# A nanobody on the helix and strand face of a DUF2249 domain

## The surface the binder covers

The binder lies across a mixed patch of its target, where strand residues, helix residues and the loops between them form one continuous face. Part of the patch is greasy and part is charged, so neighboring binder positions can meet quite different chemistry. The target is a DUF2249 domain-containing protein from an Opitutaceae bacterium, and the binder is a nanobody. Every structure and every binding outcome described here is a computer prediction; nothing has been measured in a laboratory.

Target sequence, possibly one domain of the full protein: MPDTTTLPEELFDARQLPCEIKRPAVIARCCQLPLGRSFIFLNGHDPVPLRRHLDQTFPGCFRWEPLACEEADSIRLRVTKTAEPVGGFGEAASFSCS

Starting nanobody: QVQLQESGGGLVQAGGSLRLSCAASGSIISNNLVGWYRQAPGKQREFVAISIGLDVEYAGSVKGRFTISRDNAKNTVYLQMNSLEPEDTAVYYCNVQDNRGSYWGQGTQVTVSA

Predicted starting complex, target first:
């Protein structure tokens, strides 16, 4: 029986991570999410290329919801895992740094 | 109100090793994002290592030489630094994040002599 009523959504503040680290780190966090669970992504801008990459690699698996953000020049997104990918993340998780 | 205290820094010859510790007061370490950053004199603070749940990521310049780890029962984060080079000389800072915010230690000096 999952105890989801007492677990806070973890913060992932990516604003001090370099670009080459941010993408694999977000993918790692997404792969670790249990189905139906969320984390809060805090970034300096809307990560459109990253969201596009995840949607192409794992179609229909994640939902990105903008949240209110009081900090100037920052964006806060709730990231929810809504489905498990066919074949799992390990088979589809090839990632190039080129 | 949460405090982070780094320790384990010092002077070491090139090729040597150091293990940094970051002890947290209070209950802020429980699968939260934890990391290490460093700042050399006259330079911007730069990313070193981050632990995200079961995964870790490293800056390219330290990958293979440094290892981040943690002991959540002790509220402590570690950085094992091997094969140290003079370019690793910096003040090293611990960072911990929870659902309320981001916390930083005061730093510990690491000096690597040729």
């Amino acid at each position: 029986m999952p105890d989801t009523t007492t677990l806070p959504e973890e913060l992932f503040d990516a604003r001090q991570l370099p670009c080459e680290i941010k993408r694999p780190a977000v993918i790692a966090r997404c792969c670790q999410l249990p189905l139906g669970r969320s984390f809060i992504f805090l970034n300096g801008h809307d990560p459109v290329p990253l969201r596009r990459h995840l949607d192409q690699t794992f179609p229909g698996c994640f939902r990105w919801e903008p949240l209110a953000c009081e900090e100037a020049d920052s964006i806060r997104l709730r990231v929810t895992k809504t489905a498990e990918p066919v074949g799992g993340f390990g088979e589809a998780a090839s990632f190039s740094c080129s | 109100q949460v405090q982070l205290q780094e320790s384990g820094g010092g002077l070491v010859q090139a090729g040597g090793s150091l293990r940094l510790s970051c002890a947290a007061s209070g209950s802020i370490i429980s699968n939260n994002l934890v990391g290490w950053y460093r700042q050399a004199p006259g330079k911007q603070r730069e990313f070193v290592a981050i632990s995200i749940g079961l995964d870790v990521e490293y800056a390219g310049s330290v990958k293979g030489r440094f290892t981040i780890s943690r002991d959540n029962a002790k509220n402590t984060v570690y950085l094992q630094m091997n094969s140290l080079e003079p370019e690793d000389t910096a003040v090293y800072y611990c960072n911990v994040q929870d659902n309320r915010g981001s916390y930083w230690g005061q730093g510990t000096q690491v000096t690597v002599s040729a």

Residues are numbered sequentially along each chain, not by an antibody scheme. In the starting design, the binder's Phe47 and Ile50 cover the target's Leu17, with Phe47 also reaching Pro18 and Ile21. Leu33 and Ile52 meet Phe12 on a target strand, and Ile52 also touches Ala25 and Arg29 on a helix. Glu57 rests on Ile21 and Pro24. In CDR3, the side chain of Gln97 hydrogen-bonds to the backbone of Asp13, and Asn99 touches Pro8. Framework residues Tyr37 and Trp104 both contact Gln16.

## Loop tips near Ala28, Glu10 and Pro8

The first candidate carries two CDR2 mutations, aspartate 55 to isoleucine and tyrosine 58 to asparagine. It ranks far worse than the starting design, which remains the current lead. Asp55 contacts the target's Ala28, while Tyr58 only grazes Ile21. Neither replacement settles into a confident position in the model, so the contacts cannot explain the drop or divide it between the two mutations.

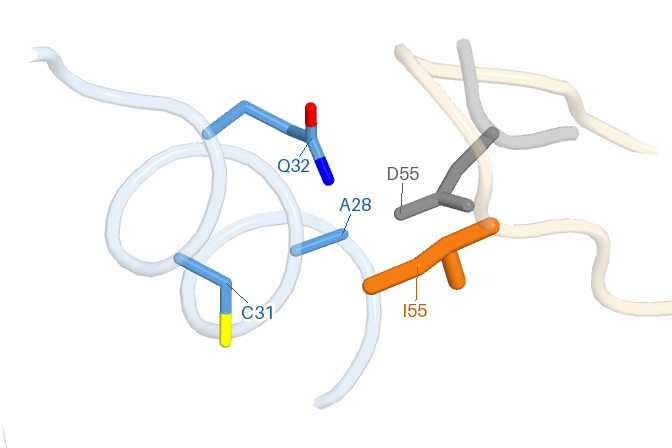
Binder mutation aspartate 55 to isoleucine near the target's Ala28, Cys31 and Gln32, with the old side chain in gray, the new one in orange and target residues in blue. In every panel, a dashed line is a polar contact in that particular model; the discussion ignores those that don't recur across predictions.

The next candidate has one CDR1 mutation, asparagine 31 to phenylalanine. It is a poorer predicted binder than the current lead, which stays in place. Asn31 lies at the edge of the interface, lightly touching the target's Glu10 and Arg29. The placement of Phe31 is uncertain, but a plausible reason is that an aromatic, uncharged side chain offers little to two charged neighbors.

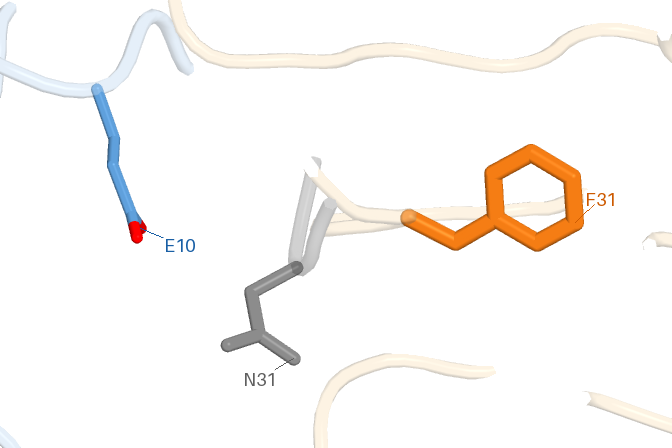
Binder mutation asparagine 31 to phenylalanine beside the target's Glu10.

In CDR3, a candidate changes asparagine 99 to serine. Its predicted affinity rises, and it becomes the current lead. Asn99 touches only Pro8 on the target; Ser99 keeps that contact, adds one with Glu10, and forms a hydrogen bond to Glu10 through its own backbone. The smaller side chain may let the loop sit closer here. Elsewhere, Ile52 loses its contact with Ala25.

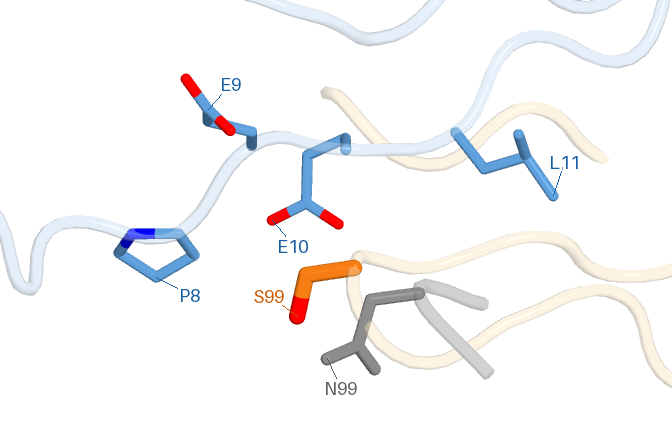
Binder mutation asparagine 99 to serine near the target's Pro8, Glu9, Glu10 and Leu11.

From that lead, a candidate mutates serine 99 to leucine. Computed binding goes down by a large margin, and Ser99 is retained. The model finds no reliable position for Leu99, so the fate of the Glu10 hydrogen bond is unclear. Leucine is bulkier than serine and has no polar group, either of which may suit this spot beside Glu10 poorly.

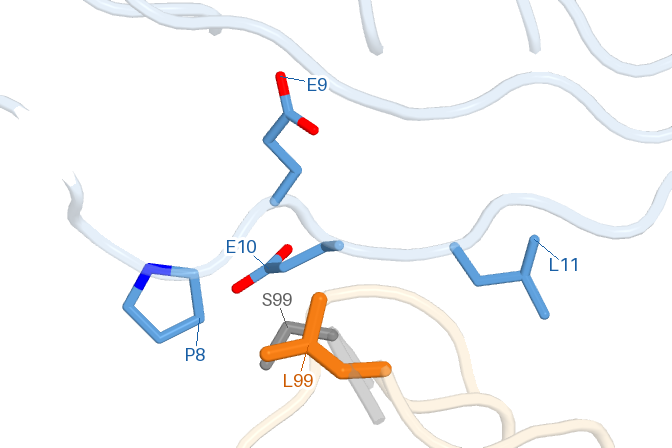
Binder mutation serine 99 to leucine near the target's Pro8, Glu9, Glu10 and Leu11.

## The center, from Phe12 to the helix

The next candidate pairs leucine 33 to asparagine in CDR1 with isoleucine 52 to valine in CDR2. It ranks better and becomes the current lead. Asn33 keeps the contact with the target's Phe12 and adds a hydrogen bond to Arg29, a polar partner that leucine could not engage this way. Val52 still touches Phe12 and Arg29, keeps its backbone hydrogen bond to Gln32, and now meets Ala25 and Ala28. Nearby, Asn31 contacts Glu10 and hydrogen-bonds to Arg29 through its backbone, while Asp55 gains a hydrogen bond to Gln32. The two mutations arrive together, so their shares of the gain are unknown.

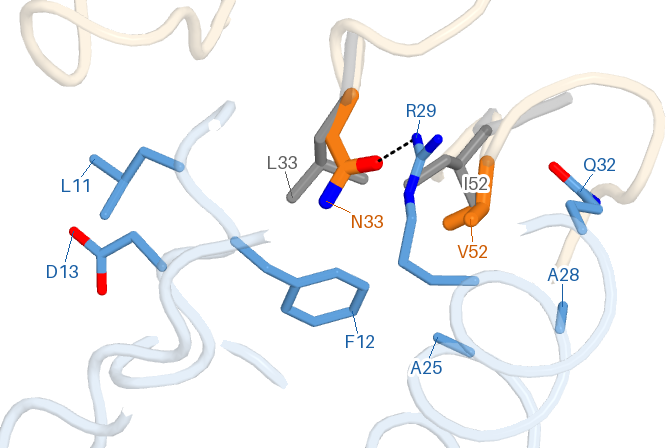
Binder mutations leucine 33 to asparagine and isoleucine 52 to valine among the target's Leu11, Phe12, Asp13, Ala25, Ala28, Arg29 and Gln32.

Another pair follows: asparagine 31 to arginine in CDR1 and glutamate 57 to phenylalanine in CDR2. This candidate is predicted to bind more tightly, and both mutations are carried forward. Arg31 forms a salt bridge with the target's Glu10 and keeps the backbone hydrogen bond to Arg29, although it also sits near the like-charged Arg37. Phe57 holds the contacts Glu57 had with Ile21 and Pro24 and extends to Ala25 and Ala28. Matching charge at one site and nonpolar surface at the other are both plausible contributors, but the pair does not separate them. There is some cost: Val52 loses Ala25 and Ala28, and Ser99 loses Pro8.

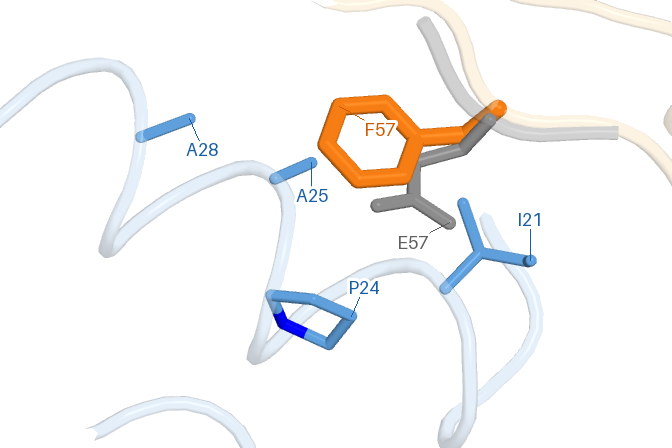
Binder mutation glutamate 57 to phenylalanine over the target's Ile21, Pro24, Ala25 and Ala28.

## CDR3 along Leu11 and Asp13

A candidate now combines glycine 53 to tyrosine in CDR2 with glutamine 97 to tyrosine in CDR3. It ranks far worse, leaving the current lead unchanged. Gly53 scarcely meets the target's Gln32, whereas Gln97 contacts Asp13 and hydrogen-bonds to its backbone. Neither tyrosine has a dependable modelled position, so the contacts offer no explanation, and either mutation could be responsible.

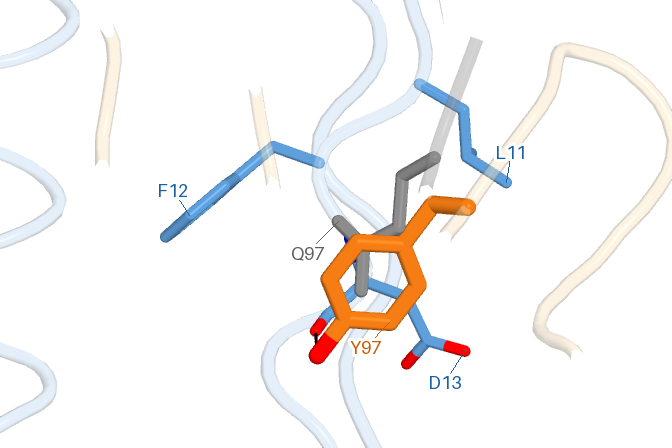
Binder mutation glutamine 97 to tyrosine near the target's Leu11, Phe12 and Asp13.

The next candidate changes serine 30 to arginine in CDR1 and serine 102 to histidine in CDR3. Its predicted affinity falls sharply, and neither mutation is kept. Position 30 has no steady target contact before or after. His102 replaces a faint touch on Leu11 and Asp13 with a firm contact and a hydrogen bond to Asp13. Yet Arg31 loses both its salt bridge with Glu10 and its backbone bond to Arg29, and Asn32 loses a hydrogen bond to Glu10. The new polar contact may simply not repay those losses.

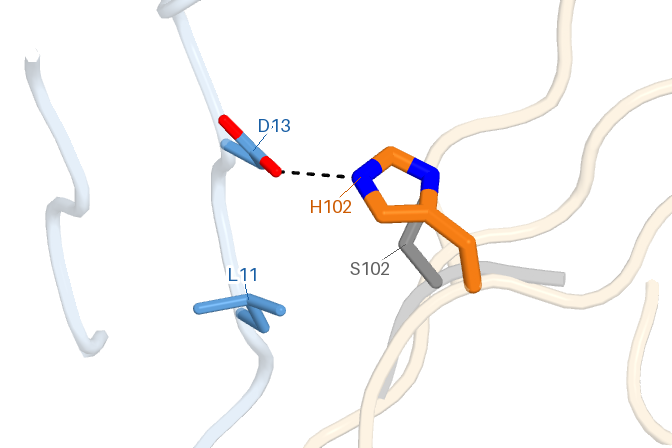
Binder mutation serine 102 to histidine near the target's Leu11 and Asp13.

One CDR3 mutation, glycine 101 to tyrosine, defines the following candidate. It is a much poorer predicted binder, so Gly101 stays. Glycine has no side chain and only brushes the target's Leu11. Tyr101 cannot be placed with confidence, but its far greater bulk may be hard to fit so close to the target.

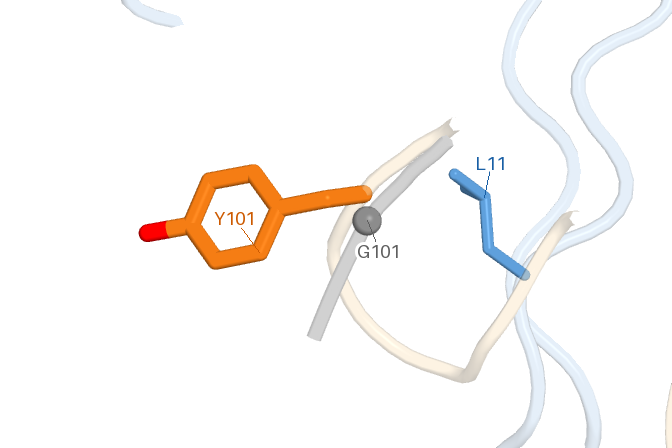
Binder mutation glycine 101 to tyrosine near the target's Leu11, with the variant laid onto the earlier design's pose.

Tyrosine 58 to arginine in CDR2 and glutamine 97 to tyrosine in CDR3 make up the next candidate. Computed binding goes down by a wide margin, and the current lead holds. Tyr58 has only a marginal contact with the target's Ile21; Gln97 has the more substantial one with Asp13. Both new side chains are poorly defined in the model. Tyrosine at 97 has now appeared in two much weaker candidates, but always with a partner, so its own effect remains unproven.

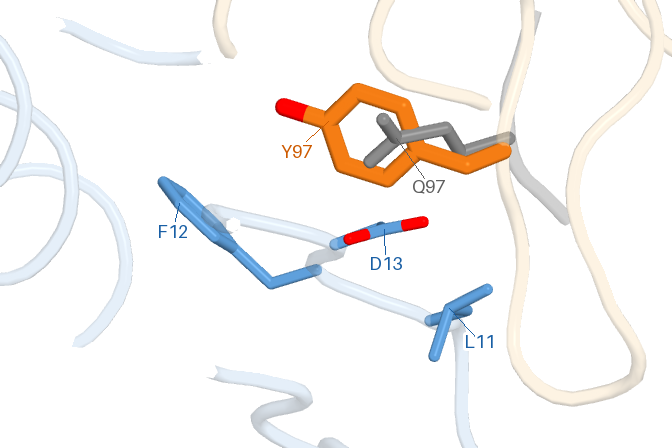
Binder mutation glutamine 97 to tyrosine near the target's Leu11, Phe12 and Asp13, with the variant laid onto the earlier design's pose.

Two CDR3 mutations come next, glutamine 97 to histidine and serine 99 to asparagine, the latter restoring the starting residue. The candidate ranks far worse, and the current lead keeps Gln97 and Ser99. These positions supply a side-chain hydrogen bond to the backbone of the target's Asp13 and a backbone hydrogen bond to Glu10, respectively. Whether either survives cannot be judged, because the model is unsure where both replacements sit.

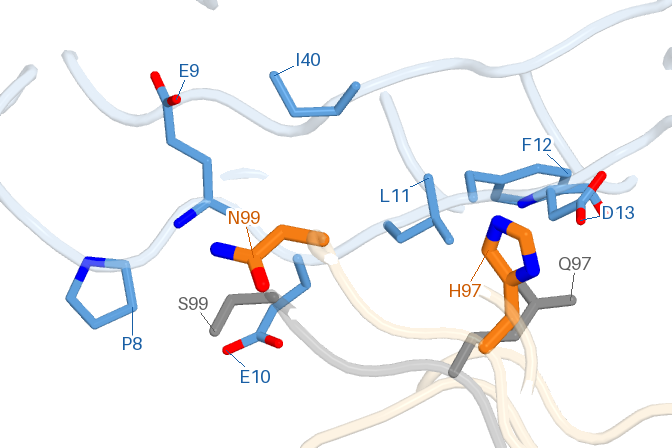
Binder mutations glutamine 97 to histidine and serine 99 to asparagine near the target's Pro8, Glu9, Glu10, Leu11, Phe12, Asp13 and Ile40, with the variant laid onto the earlier design's pose.

## CDR2 against the helix

A candidate with aspartate 55 to glutamate tests a small change in CDR2. Its predicted affinity is essentially level with that of the current lead, which is not replaced. Glu55 keeps the contact with the target's Ala28 but loses the hydrogen bond to Gln32. The negative charge is preserved, and that one hydrogen bond appears to matter little to the prediction.

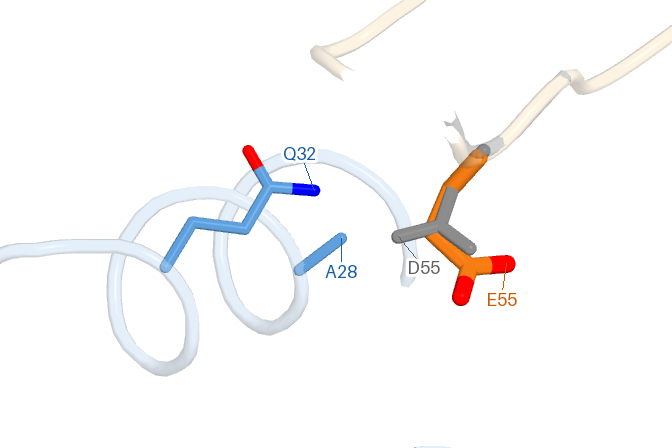
Binder mutation aspartate 55 to glutamate near the target's Ala28 and Gln32.

Two arginines enter together in the next candidate, phenylalanine 57 to arginine in CDR2 and serine 99 to arginine in CDR3. It is predicted to bind far more weakly, and the current lead stands. Arg57 still meets Ile21 and Pro24 but gives up Ala25 and Ala28, perhaps because a charged side chain suits that nonpolar surface less well. Arg99 makes only glancing contact with Pro8, Glu9, Glu10 and Leu11. Ser102 gains contact with Asp13, while Arg31 loses its salt bridge to Glu10 and backbone bond to Arg29, and Asn32 loses its bond to Glu10. The damage cannot be assigned to one arginine.

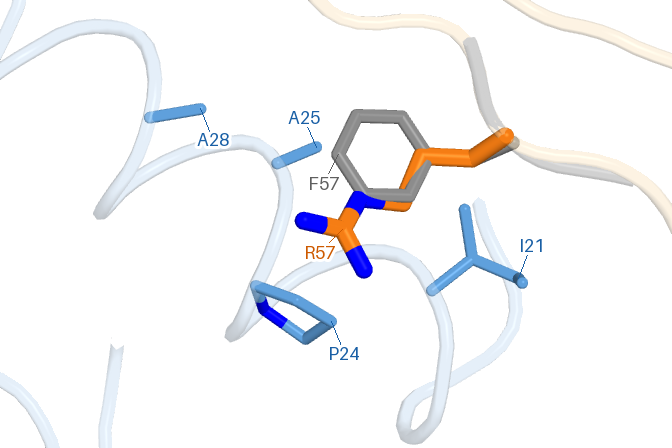
Binder mutation phenylalanine 57 to arginine over the target's Ile21, Pro24, Ala25 and Ala28.

Phenylalanine 57 to asparagine then appears alone. This candidate ranks far worse, and Phe57 is retained. Here the loss does belong to position 57. The pose of Asn57 is uncertain, but a small polar side chain is a likely mismatch for the nonpolar patch of Ile21, Pro24, Ala25 and Ala28 that Phe57 covers.

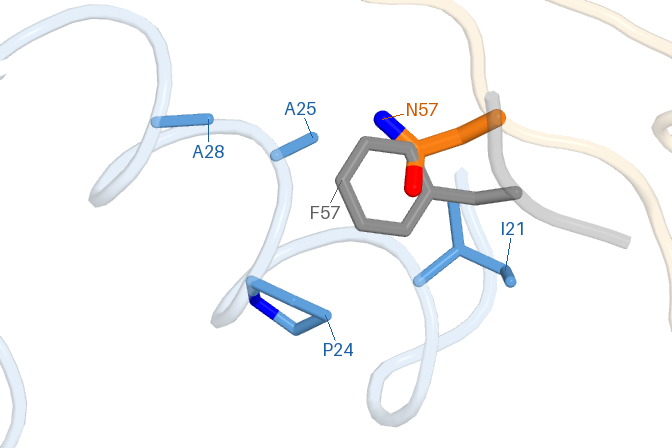
Binder mutation phenylalanine 57 to asparagine over the target's Ile21, Pro24, Ala25 and Ala28.

The following candidate joins asparagine 33 to leucine in CDR1, a return to the starting residue, with aspartate 55 to glutamate in CDR2. It is a poorer predicted binder, and the current lead remains. Leu33 still contacts the target's Phe12, and Glu55 touches Phe89 as well as Ala28 while losing its bond to Gln32. Ser99 regains Pro8, but Arg31 loses its backbone hydrogen bond to Arg29. Because glutamate 55 alone changes almost nothing, leucine 33 is the likelier source of the drop, though an effect of the combination is possible.

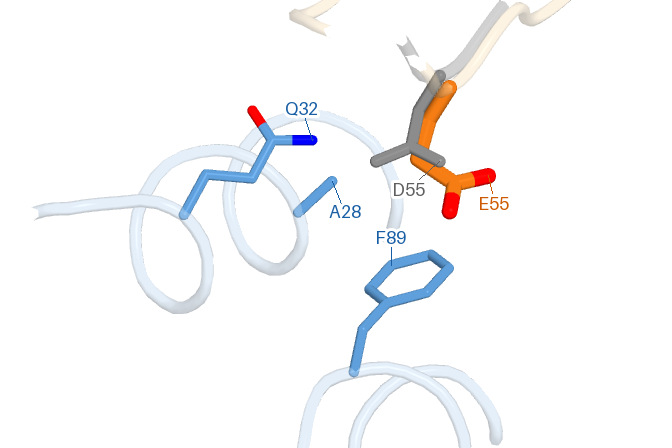
Binder mutation aspartate 55 to glutamate near the target's Ala28, Gln32 and Phe89.

## CDR3 and CDR1 around Asp13 and Glu10

Glutamine 97 to asparagine is the only mutation in the next candidate. Predicted affinity falls a long way, and Gln97 stays. Asn97 loses both the contact with the target's Asp13 and the hydrogen bond to its backbone, keeping only a slight touch on Leu11. Asparagine has the same polar group on a shorter side chain, so reach is a reasonable explanation. Bonds from Arg31 to Arg29 and from Asn32 to Glu10 also disappear, as does Val52's contact with Phe12.

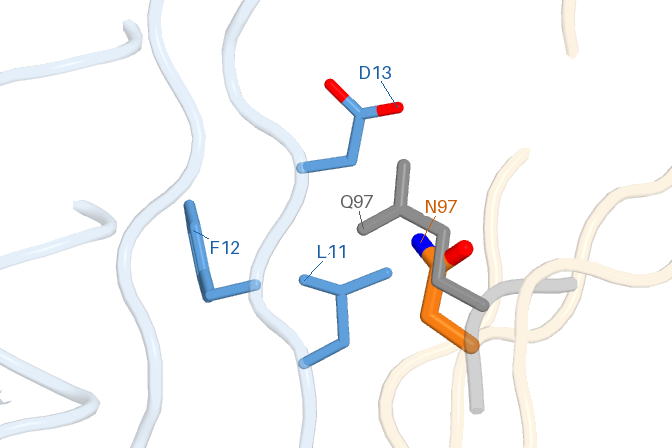
Binder mutation glutamine 97 to asparagine near the target's Leu11, Phe12 and Asp13.

The next candidate combines phenylalanine 57 to methionine in CDR2 with serine 99 to aspartate in CDR3. It ranks far worse and does not displace the current lead. Met57 keeps Ile21, Pro24 and Ala25 but not Ala28. Asp99 touches Pro8 and loses both the contact and the backbone hydrogen bond to Glu10, where two negative charges may repel. Ser102 gains Asp13, while Arg31, Asn32 and Val52 lose their links to Arg29, Glu10 and Phe12, respectively. The separate effect of methionine remains open.

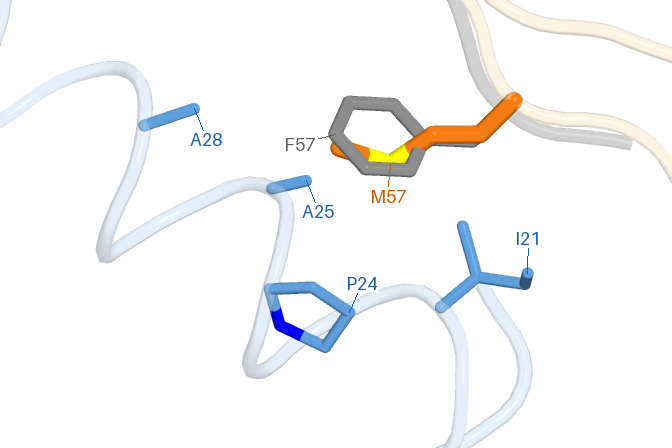
Binder mutation phenylalanine 57 to methionine over the target's Ile21, Pro24, Ala25 and Ala28.

Arginine 31 to lysine in CDR1 is paired with glycine 101 to proline in CDR3. The result is a much poorer predicted binder, and neither mutation is adopted. Lys31 keeps the positive charge but barely meets the target's Glu10, losing the salt bridge and the backbone bond to Arg29. Pro101 has no steady contact. Asn32 and Ser99 lose their bonds to Glu10, and Asp98 loses a backbone-to-backbone bond with Leu11. Proline's stiffness may disturb CDR3, but the pair leaves this unresolved.

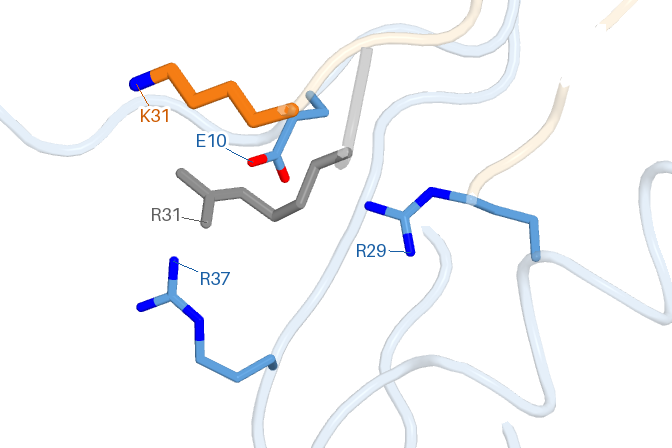
Binder mutation arginine 31 to lysine near the target's Glu10, Arg29 and Arg37.

A further candidate carries asparagine 33 to leucine in CDR1 and glutamine 97 to lysine in CDR3. Computed binding drops steeply, and the current lead is unchanged. Asn33 contacts the target's Phe12, and Gln97 bonds to the backbone of Asp13. With no trustworthy position for either new side chain, the contacts do not show why the pair fares so badly.

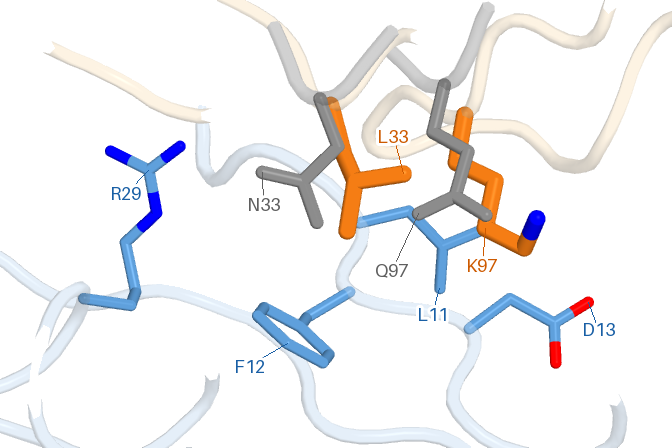
Binder mutations asparagine 33 to leucine and glutamine 97 to lysine near the target's Leu11, Phe12, Asp13 and Arg29, with the variant laid onto the earlier design's pose.

## The final design and what this target wants

The best design overall is the lead formed by arginine 31 and phenylalanine 57, which also carries asparagine 33, valine 52 and serine 99. It ranks far better than the starting nanobody.

Final nanobody: QVQLQESGGGLVQAGGSLRLSCAASGSIISRNNVGWYRQAPGKQREFVAISVGLDVFYAGSVKGRFTISRDNAKNTVYLQMNSLEPEDTAVYYCNVQDSRGSYWGQGTQVTVSA

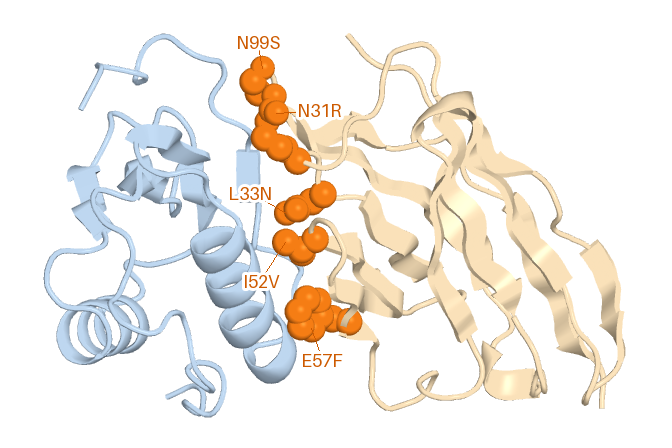
The whole final complex, with the target in pale blue, the binder in pale orange and the side chains that differ from the starting design as orange spheres.

The predictions favor a binder that treats this face as several small environments. Over Ile21, Pro24, Ala25 and Ala28, position 57 calls for a broad nonpolar side chain. Phenylalanine serves in the final design, asparagine alone is much worse, and arginine and methionine appear only in weaker pairs.

Near Asp13, keep glutamine at 97. Asparagine alone is far worse, and tyrosine, histidine and lysine all occur in much weaker candidates, though never alone. At 99, beside Glu10, serine is favored over asparagine and leucine in direct comparisons; arginine and aspartate also fare badly, but in pairs. Glycine 101 is best left alone, since tyrosine there is costly by itself.

Arginine at 31 suits Glu10, although its benefit was seen only together with phenylalanine 57. Phenylalanine at 31 ranked worse in the starting design, and lysine failed alongside proline 101. Asparagine 33 and valine 52 improved the design as a pair, and later results lean toward keeping asparagine 33. At 55, aspartate and glutamate are nearly interchangeable, while isoleucine was tried only in a poor pair.

Tyr37, Phe47, Ile50 and Trp104 cover Gln16, Leu17, Pro18 and Ile21 throughout, but no mutation tests them. The broader caution is that a new contact is not enough: histidine 102 gains a bond to Asp13 in a candidate that loses the Glu10 salt bridge and ranks far worse. A promising change should add to the network around Glu10, Asp13 and the helix without breaking it.